# Tuning a helical minibinder against MGME1

The starting design is an 86-residue minibinder that lays two helices and their connecting loop against the human mitochondrial exonuclease MGME1 (UniProt Q9BQP7). All structures and effects on binding are computed with a model, not measured.

Target sequence: VPQNWFPIFNPERSDKPNASDPSVPLKIPLQRNVIPSVTRVLQQTMTKQQVFLLERWKQRMILELGEDGFKEYTSNVFLQGKRFHEALESILSPQETLKERDENLLKSGYIESVQHILKDVSGVRALESAVQHETLNYIGLLDCVAEYQGKLCVIDWKTSEKPKPFIQSTFDNPLQVVAYMGAMNHDTNYSFQVQCGLIVVAYKDGSPAHPHFMDAELCSQYWTKWLLRLEEYTEKKKNQ

Starting design: SPLEELLKEIEDLLKSVEWLLKEAEELYKKGDPWFALFLARMALDFAEEAARLAEETGNPELIRRAKELIERAKELIEEIERALKK

Predicted complex (target, then binder):
């Protein structure tokens, strides 16, 4: 149980549309500061089992590909993920037309994979937007806030190379989503809140993406785990 | 010795697989079968690696433990997949 519990939701905020809401999604710039990011907190508080398994996966890949082959593989995975996020931001931005988009970004198995999900996404409120929890002192960069099947969600897009399970997805994907959610709900740059999450796993071969919807109750359960990780991080910093 | 180091690596891998399966089982019980399935599939992959390494050592206890974890992971995956098809 966290010593410094704080609520994930903000009762002073509505998750319902406001007639005066801007028609352009928010994109709050990420500012350099000394407070930790969500991903740094999670990376620095991995259990030794998580660390061991990540290193084991890395060793298997190096054995199969060689060190140079592994470096090229990881660089390509990172590039594909970056291009996927750029394409999604372009597709979801109401300011861009199809003629203004880089057509190579749109020619991707990952984009094909998510088409059926995108049909259910509407009301985009934020894209690639910074969040800061001003009380708990952490920052993040969320992928998207939009309605999915009528529910306003923090949406996180992930890539996967089928058919093998792999470790590039973090062990802590749900914690990442709820950490962004909690920060946004208490960030003065935002006037609304979000109570649901969605993790979408897209596949390189274009197979239908898998959505994972997290309702408010599930998000609250993961929020407690996030607070424990943040508390552990803070304690480690004090002992450094 | 290289053999002692390998035996320790296998032991650590088996413990980490056990940890993953416990996490997956708890998530499944608490209502997140989607993420539970992800962890269970990861556990199976590593349990199969542990079995291959244990076979190289000839250590019957490590082989037995790895095979038990493989079966535990497969049973969990099947149960979760059935639940998700509903």
């Amino acid at each position: 149980v966290p010593q410094n519990w704080f609520p994930i939701f903000n009762p002073e905020r509505s998750d319902k549309p406001n007639a005066s809401d801007p028609s352009v999604p928010l994109k709050i710039p990420l500012q350099r500061n000394v407070i930790p990011s969500v991903t740094r907190v999670l990376q620095q508080t991995m259990t030794k089992q998580q660390v061991f398994l990540l290193e084991r996966w890395k060793q298997r890949m190096i054995l199969e590909l060689g060190e140079d082959g592994f470096k090229e593989y990881t660089s390509n995975v990172f590039l594909q993920g970056k291009r996927f996020h750029e394409a999604l931001e372009s597709i979801l931005s109401p300011q861009e037309t199809l003629k203004e988009r880089d057509e190579n970004l749109l020619k991707s198995g990952y984009i094909e994979s998510v088409q059926h999900i995108l049909k259910d996404v509407s009301g985009v409120r934020a894209l690639e937007s910074a969040v800061q929890h001003e009380t708990l002192n952490y920052i993040g960069l969320l992928d998207c806030v939009a309605e999915y099947q009528g529910k306003l969600c923090v949406i996180d897009w992930k890539t996967s190379e089928k058919p093998k399970p792999f470790i590039q997805s973090t062990f802590d994907n749900p914690l990442q989503v709820v950490a962004y959610m909690g920060a946004m709900n208490h960030d003065t740059n935002y006037s609304f809140q979000v109570q649901c999450g969605l993790i979408v796993v897209a596949y390189k071969d274009g197979s239908p993406a898998h959505p994972h919807f997290m309702d408010a109750e599930l998000c609250s359960q993961y929020w407690t785990k996030w607070l424990l990780r943040l508390e552990e991080y803070t304690e480690k910093k004090k002992n450094q | 010795s290289p053999l002692e180091e390998l035996l320790k690596e296998i032991e650590d891998l088996l413990k980490s697989v056990e940890w993953l399966l416990k996490e997956a089982e708890e998530l499944y019980k608490k209502g997140d079968p989607w993420f539970a399935l992800f962890l269970a599939r990861m556990a199976l992959d590593f349990a199969e690696e542990a079995a291959r390494l244990a076979e190289e050592t000839g250590n019957p206890e490590l082989i037995r433990r790895a095979k038990e974890l493989i079966e535990r992971a497969k049973e969990l995956i099947e149960e979760i997949e059935r639940a998700l098809k509903k």

On binder helix 1, D12, L13 and S16 cover the target's F52 and L53. Nearby, the binder's acidic E9, D45 and E49 pair with target R56 and R60. Helix 2 gathers F35, L39 and M42 around target F171, while loop residue D32 hydrogen-bonds to target H212 and Y222.

Each trial swaps binder residues in the template, the best design so far.

## Around the target's F171 loop

Trial 1 makes L27→F/F35→Y, and the variant is predicted to bind about as well as the template. F27 keeps the leucine's contact with target Y222 and reaches K225. Y35 still rests on target F171 and P174, adding a hydrogen bond to the F171 backbone, but binder L20 loses that residue. Neither swap is kept.

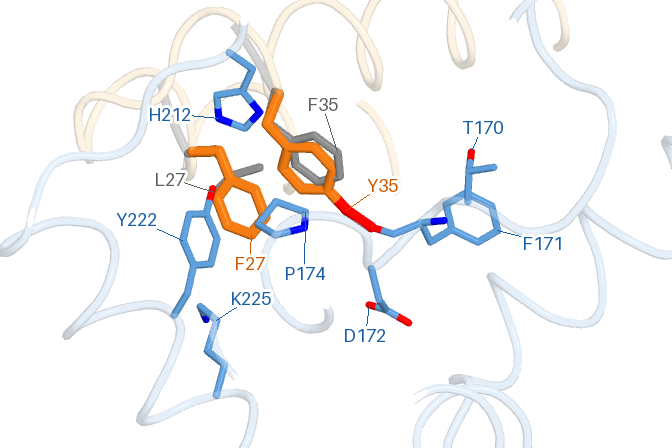
F35→Y and L27→F near target F171, P174, Y222 and K225, with old side chains gray, new ones orange and target residues blue. In every panel, a dashed line is a polar contact in that particular model; the description keeps to bonds found in a majority of the models.

In trial 2, our model estimates that E9→D/F35→Y leaves binding essentially unchanged. The shorter D9 preserves the salt bridge to target R56. This time Y35 leaves target F171, hydrogen-bonds to N173 and lies against P174, I199 and H212. The starting design remains the template.

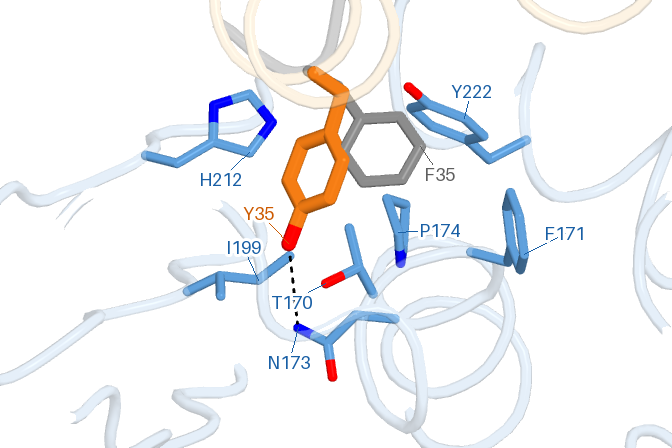
F35→Y among target F171, N173, P174, I199 and H212.

Versus the template, trial 3's F35→Y/F38→W/E49→D variant is predicted to be the far stronger binder. Where F38 only grazes target F166 and S169, the larger W38 settles against P165 and V201. Y35 hydrogen-bonds to the target backbone at T170, F171 and D172. D49 keeps the salt bridges to target R56 and R60, and binder F46 gains target W57.

Since Y35 brings no clear gain in the earlier combinations, better filling at 38 or a shorter acid at 49 may matter, but neither is isolated. All three swaps enter the template.

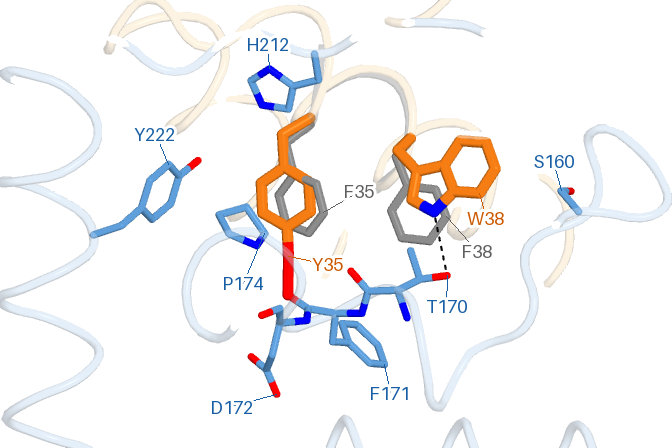
F35→Y and F38→W, with target T170, F171, D172, P174 and H212.

## The binder's loop and helix 2

The D12→E/D32→N variant of trial 4 is expected to bind far worse. E12 lies on target F52 just as the aspartate does. N32, however, loses the hydrogen bonds to target H212 and Y222 and merely brushes F213 and L218, while binder L27 also parts from Y222. The loosened loop is a plausible cause, though the paired swaps leave that uncertain. Both are dropped.

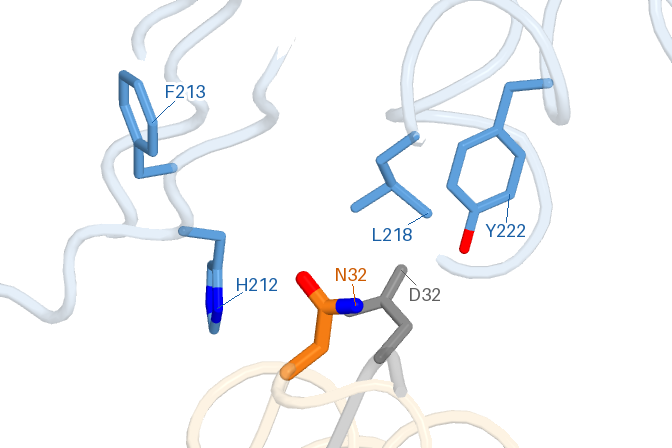
D32→N beside target H212, F213, L218 and Y222.

For trial 5, the model estimates that E23→M/W38→F/D49→E sharply diminishes binding. In the template, E23 has no stable partner, W38 meets target P165 and V201, and D49 pairs with the target arginines. The variant cannot be placed reliably, so its contacts offer no explanation. Undoing two of trial 3's swaps may be responsible, and the template stands.

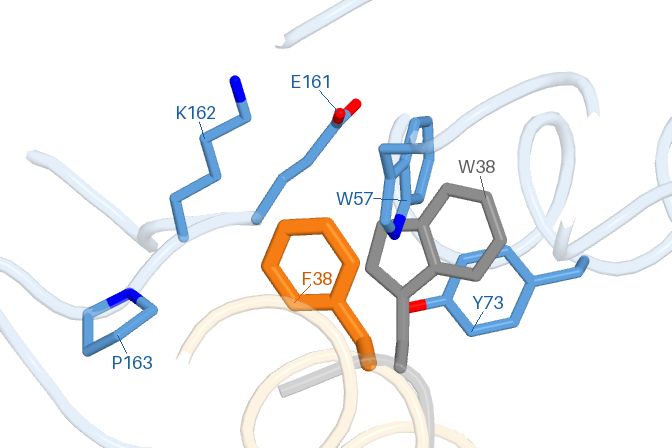
W38→F with the old binder laid onto the new pose, near target W57, Y73, E161, K162 and P163.

Against the template, trial 6's W38→L/D49→E variant is predicted to be the weaker binder. L38 gives up target P165 and V201 and only skims T170. E49 retains the salt bridges, but binder F46 loses target W57. Changing 38 and 49 together is again costly, with each one's share unknown, so W38 and D49 stay.

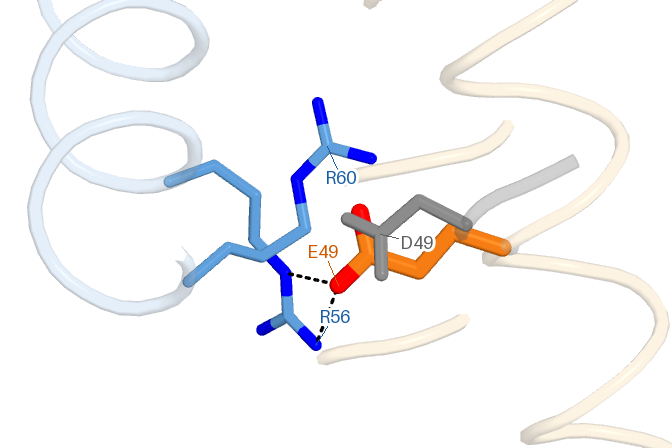
D49→E facing target R56 and R60.

## Along helix 1 to the loop

Trial 7 introduces E9→L/D12→E/K15→E/E23→M, a variant modelled as binding slightly better. L9 gives up the salt bridge to target R56 but stays on F52, an aromatic surface that suits leucine. E12 also stays on that ring, and positions 15 and 23 make no lasting target contact before or after.

The contacts do not clearly explain the gain, but all four swaps are carried forward. That E12 is tolerated here points toward N32 as the trouble in trial 4.

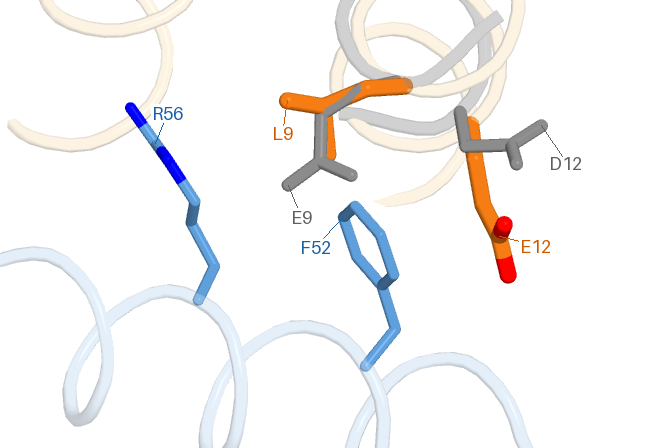
E9→L and D12→E next to target F52 and R56.

In trial 8, our model estimates that D32→M diminishes binding. Methionine fits against target P174, H212, L218 and Y222, but cannot reproduce the aspartate's hydrogen bonds. Binder Y35 also loses its bonds to the backbone of target T170 and F171. New contacts elsewhere, including a salt bridge from binder E26 to target K225, apparently do not compensate. This lone swap suggests that position 32 needs polar bonding more than hydrophobic bulk, and D32 stays.

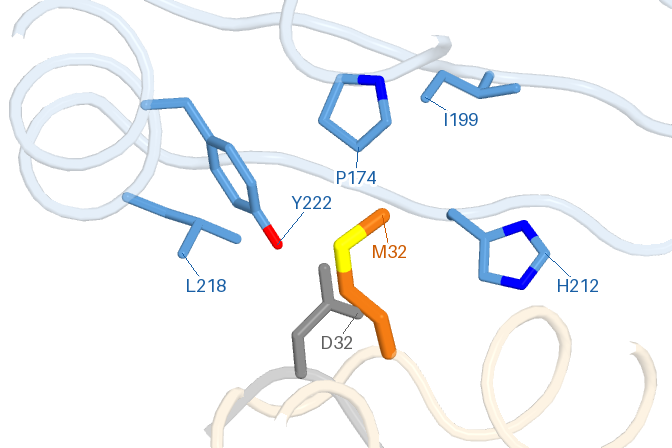
D32→M among target P174, H212, L218 and Y222.

Versus the template, the L3→K/K30→M variant of trial 9 is predicted to be a slightly stronger binder. K30 hardly reaches target Q221, whereas M30 lies along Q221, Y222 and K225, with a backbone hydrogen bond to Q221. Binder E26 pairs with target K225, although binder M42 loses target P165.

Removing a positive charge beside a target lysine plausibly helps. Position 3 stays off the interface, but an indirect contribution cannot be excluded. Both swaps join the template.

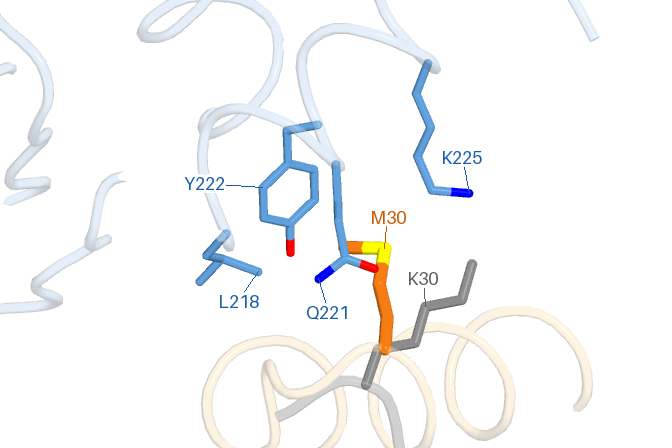
K30→M alongside target L218, Q221, Y222 and K225.

Trial 10's M23→L variant is expected to bind about equally well. Neither side chain holds a steady contact with the target. Binder Y35 gains a bond to the backbone of target N173, and binder F46 touches target W57, without evident benefit. M23 remains.

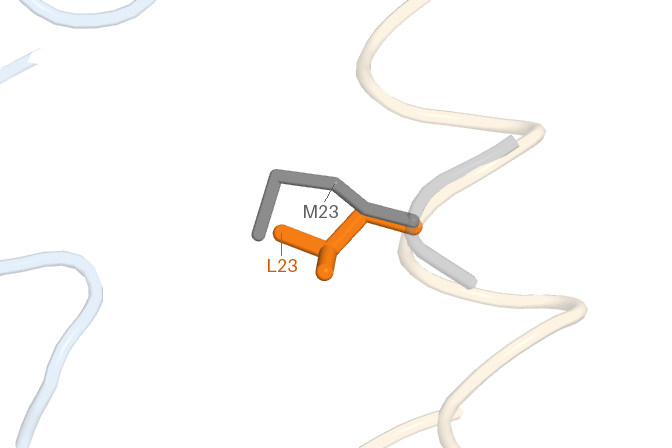
M23→L, with no target residue close enough to be drawn.

For trial 11, the model estimates that M23→E/D32→N makes little difference to binding. Position 23 is still without a partner, and here N32 keeps the hydrogen bonds to target H212 and Y222, unlike in trial 4. The bonds therefore seem to matter more than the negative charge, with asparagine maintaining them only in some settings. The template is unchanged.

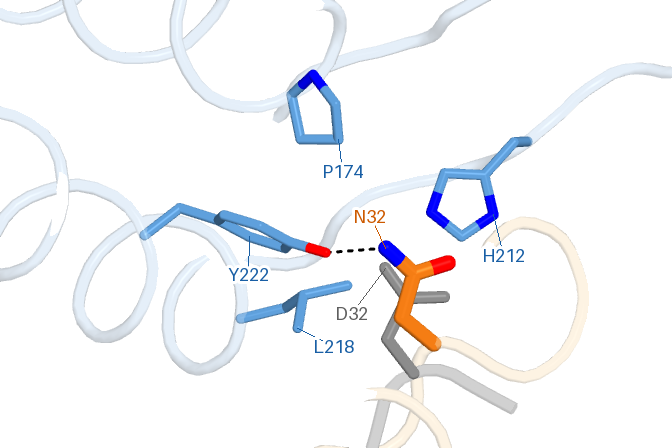
D32→N near target P174, H212, L218 and Y222.

## The contact face of helix 2

Compared with the template, trial 12's L9→D/M42→W/D45→W variant is predicted to be about as good a binder. W42 exchanges target F166 and F171 for W57, K164, I167, T170 and a bond to the P165 backbone. W45 leans on target W57 and R60 in place of the R60 salt bridge. Meanwhile D9 nearly lets go of target F52, and binder S16 loses target Q49 and F52. Gains and losses may cancel, and none of the swaps is kept.

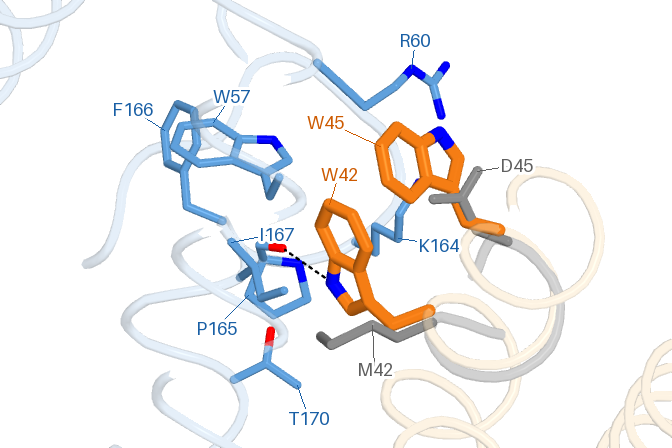
M42→W and D45→W with target W57, R60, K164, P165, I167 and T170.

The W38→M variant in trial 13 is modelled as binding about equally well. M38 trades target P165 and V201 for F166 and T170, while binder Y35 gains target N173 and I199. Tryptophan thus appears dispensable in this template, perhaps because a flexible methionine finds other packing. Without a gain, W38 stays.

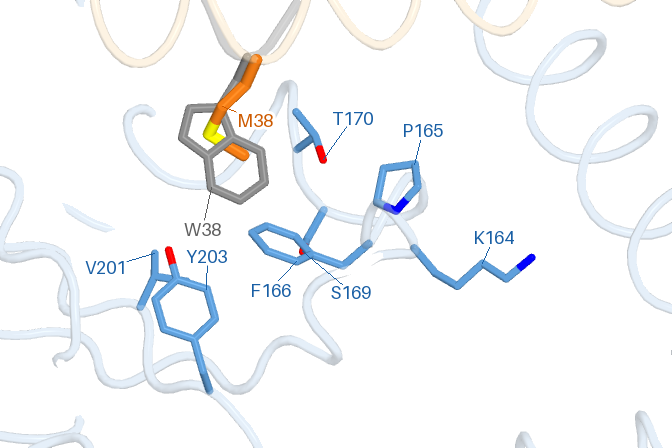
W38→M among target P165, F166, T170 and V201.

In trial 14, our model estimates that M23→E/W34→Y leaves binding much the same. Position 23 again has no steady contact. Y34 preserves the tryptophan's hydrogen bond and packing with target H210 but loses H212, suggesting that a smaller polar aromatic can serve here. Neither swap is adopted.

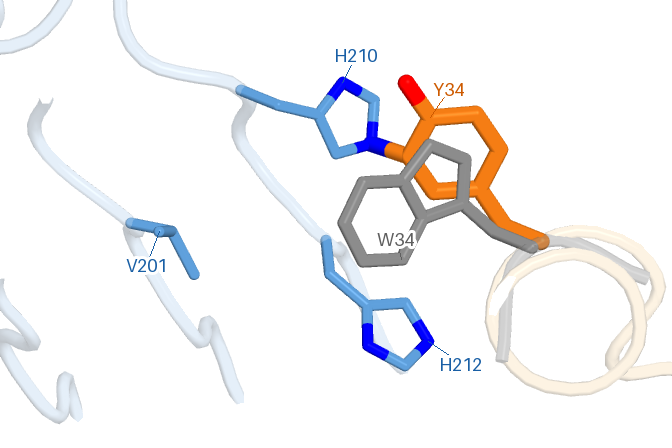
W34→Y beside target V201, H210 and H212.

## The whole interface

The best design is the template from trial 9, carrying L3→K/E9→L/D12→E/K15→E/E23→M/K30→M/F35→Y/F38→W/E49→D. It is predicted to bind far better than the start, with a confidently modelled interface.

Final design: SPKEELLKLIEELLESVEWLLKMAEELYKMGDPWYALWLARMALDFAEDAARLAEETGNPELIRRAKELIERAKELIEEIERALKK

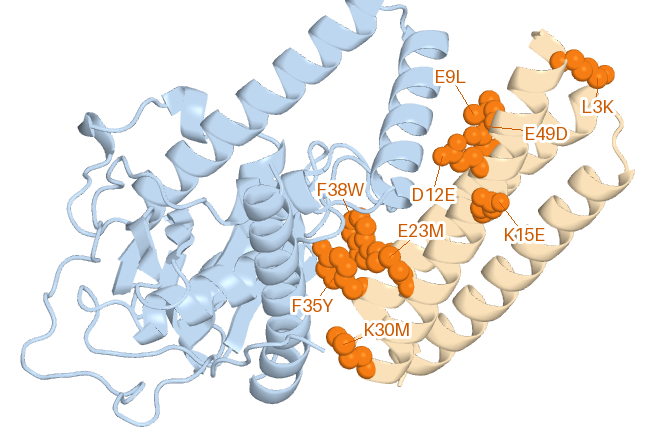
The final complex, with the target pale blue, the binder pale orange and side chains that differ from the start as orange spheres.

The predictions favor a hydrophobic center, with binder L20, L39 and M42 on target F171, flanked by polar anchors. The largest gain comes from Y35, W38 and D49 together: a hydrogen-bonding aromatic, a side chain that packs against the target loop (methionine also serves), and a short acid facing target R56 and R60. Nonpolar residues at binder 9 and 30, against target F52 and Y222 respectively, accompany smaller gains.

At binder 32, the predictions favor hydrogen bonds to target H212 and Y222, which aspartate supplies more dependably than asparagine. Binder 34 accepts tryptophan or tyrosine against target H210, and binder 23 tolerates varied side chains. The predictions argue against trading the loop's hydrogen bonds for hydrophobic contact, or replacing W38 while lengthening D49, and they give no reason to add bulk simply to touch more of the target.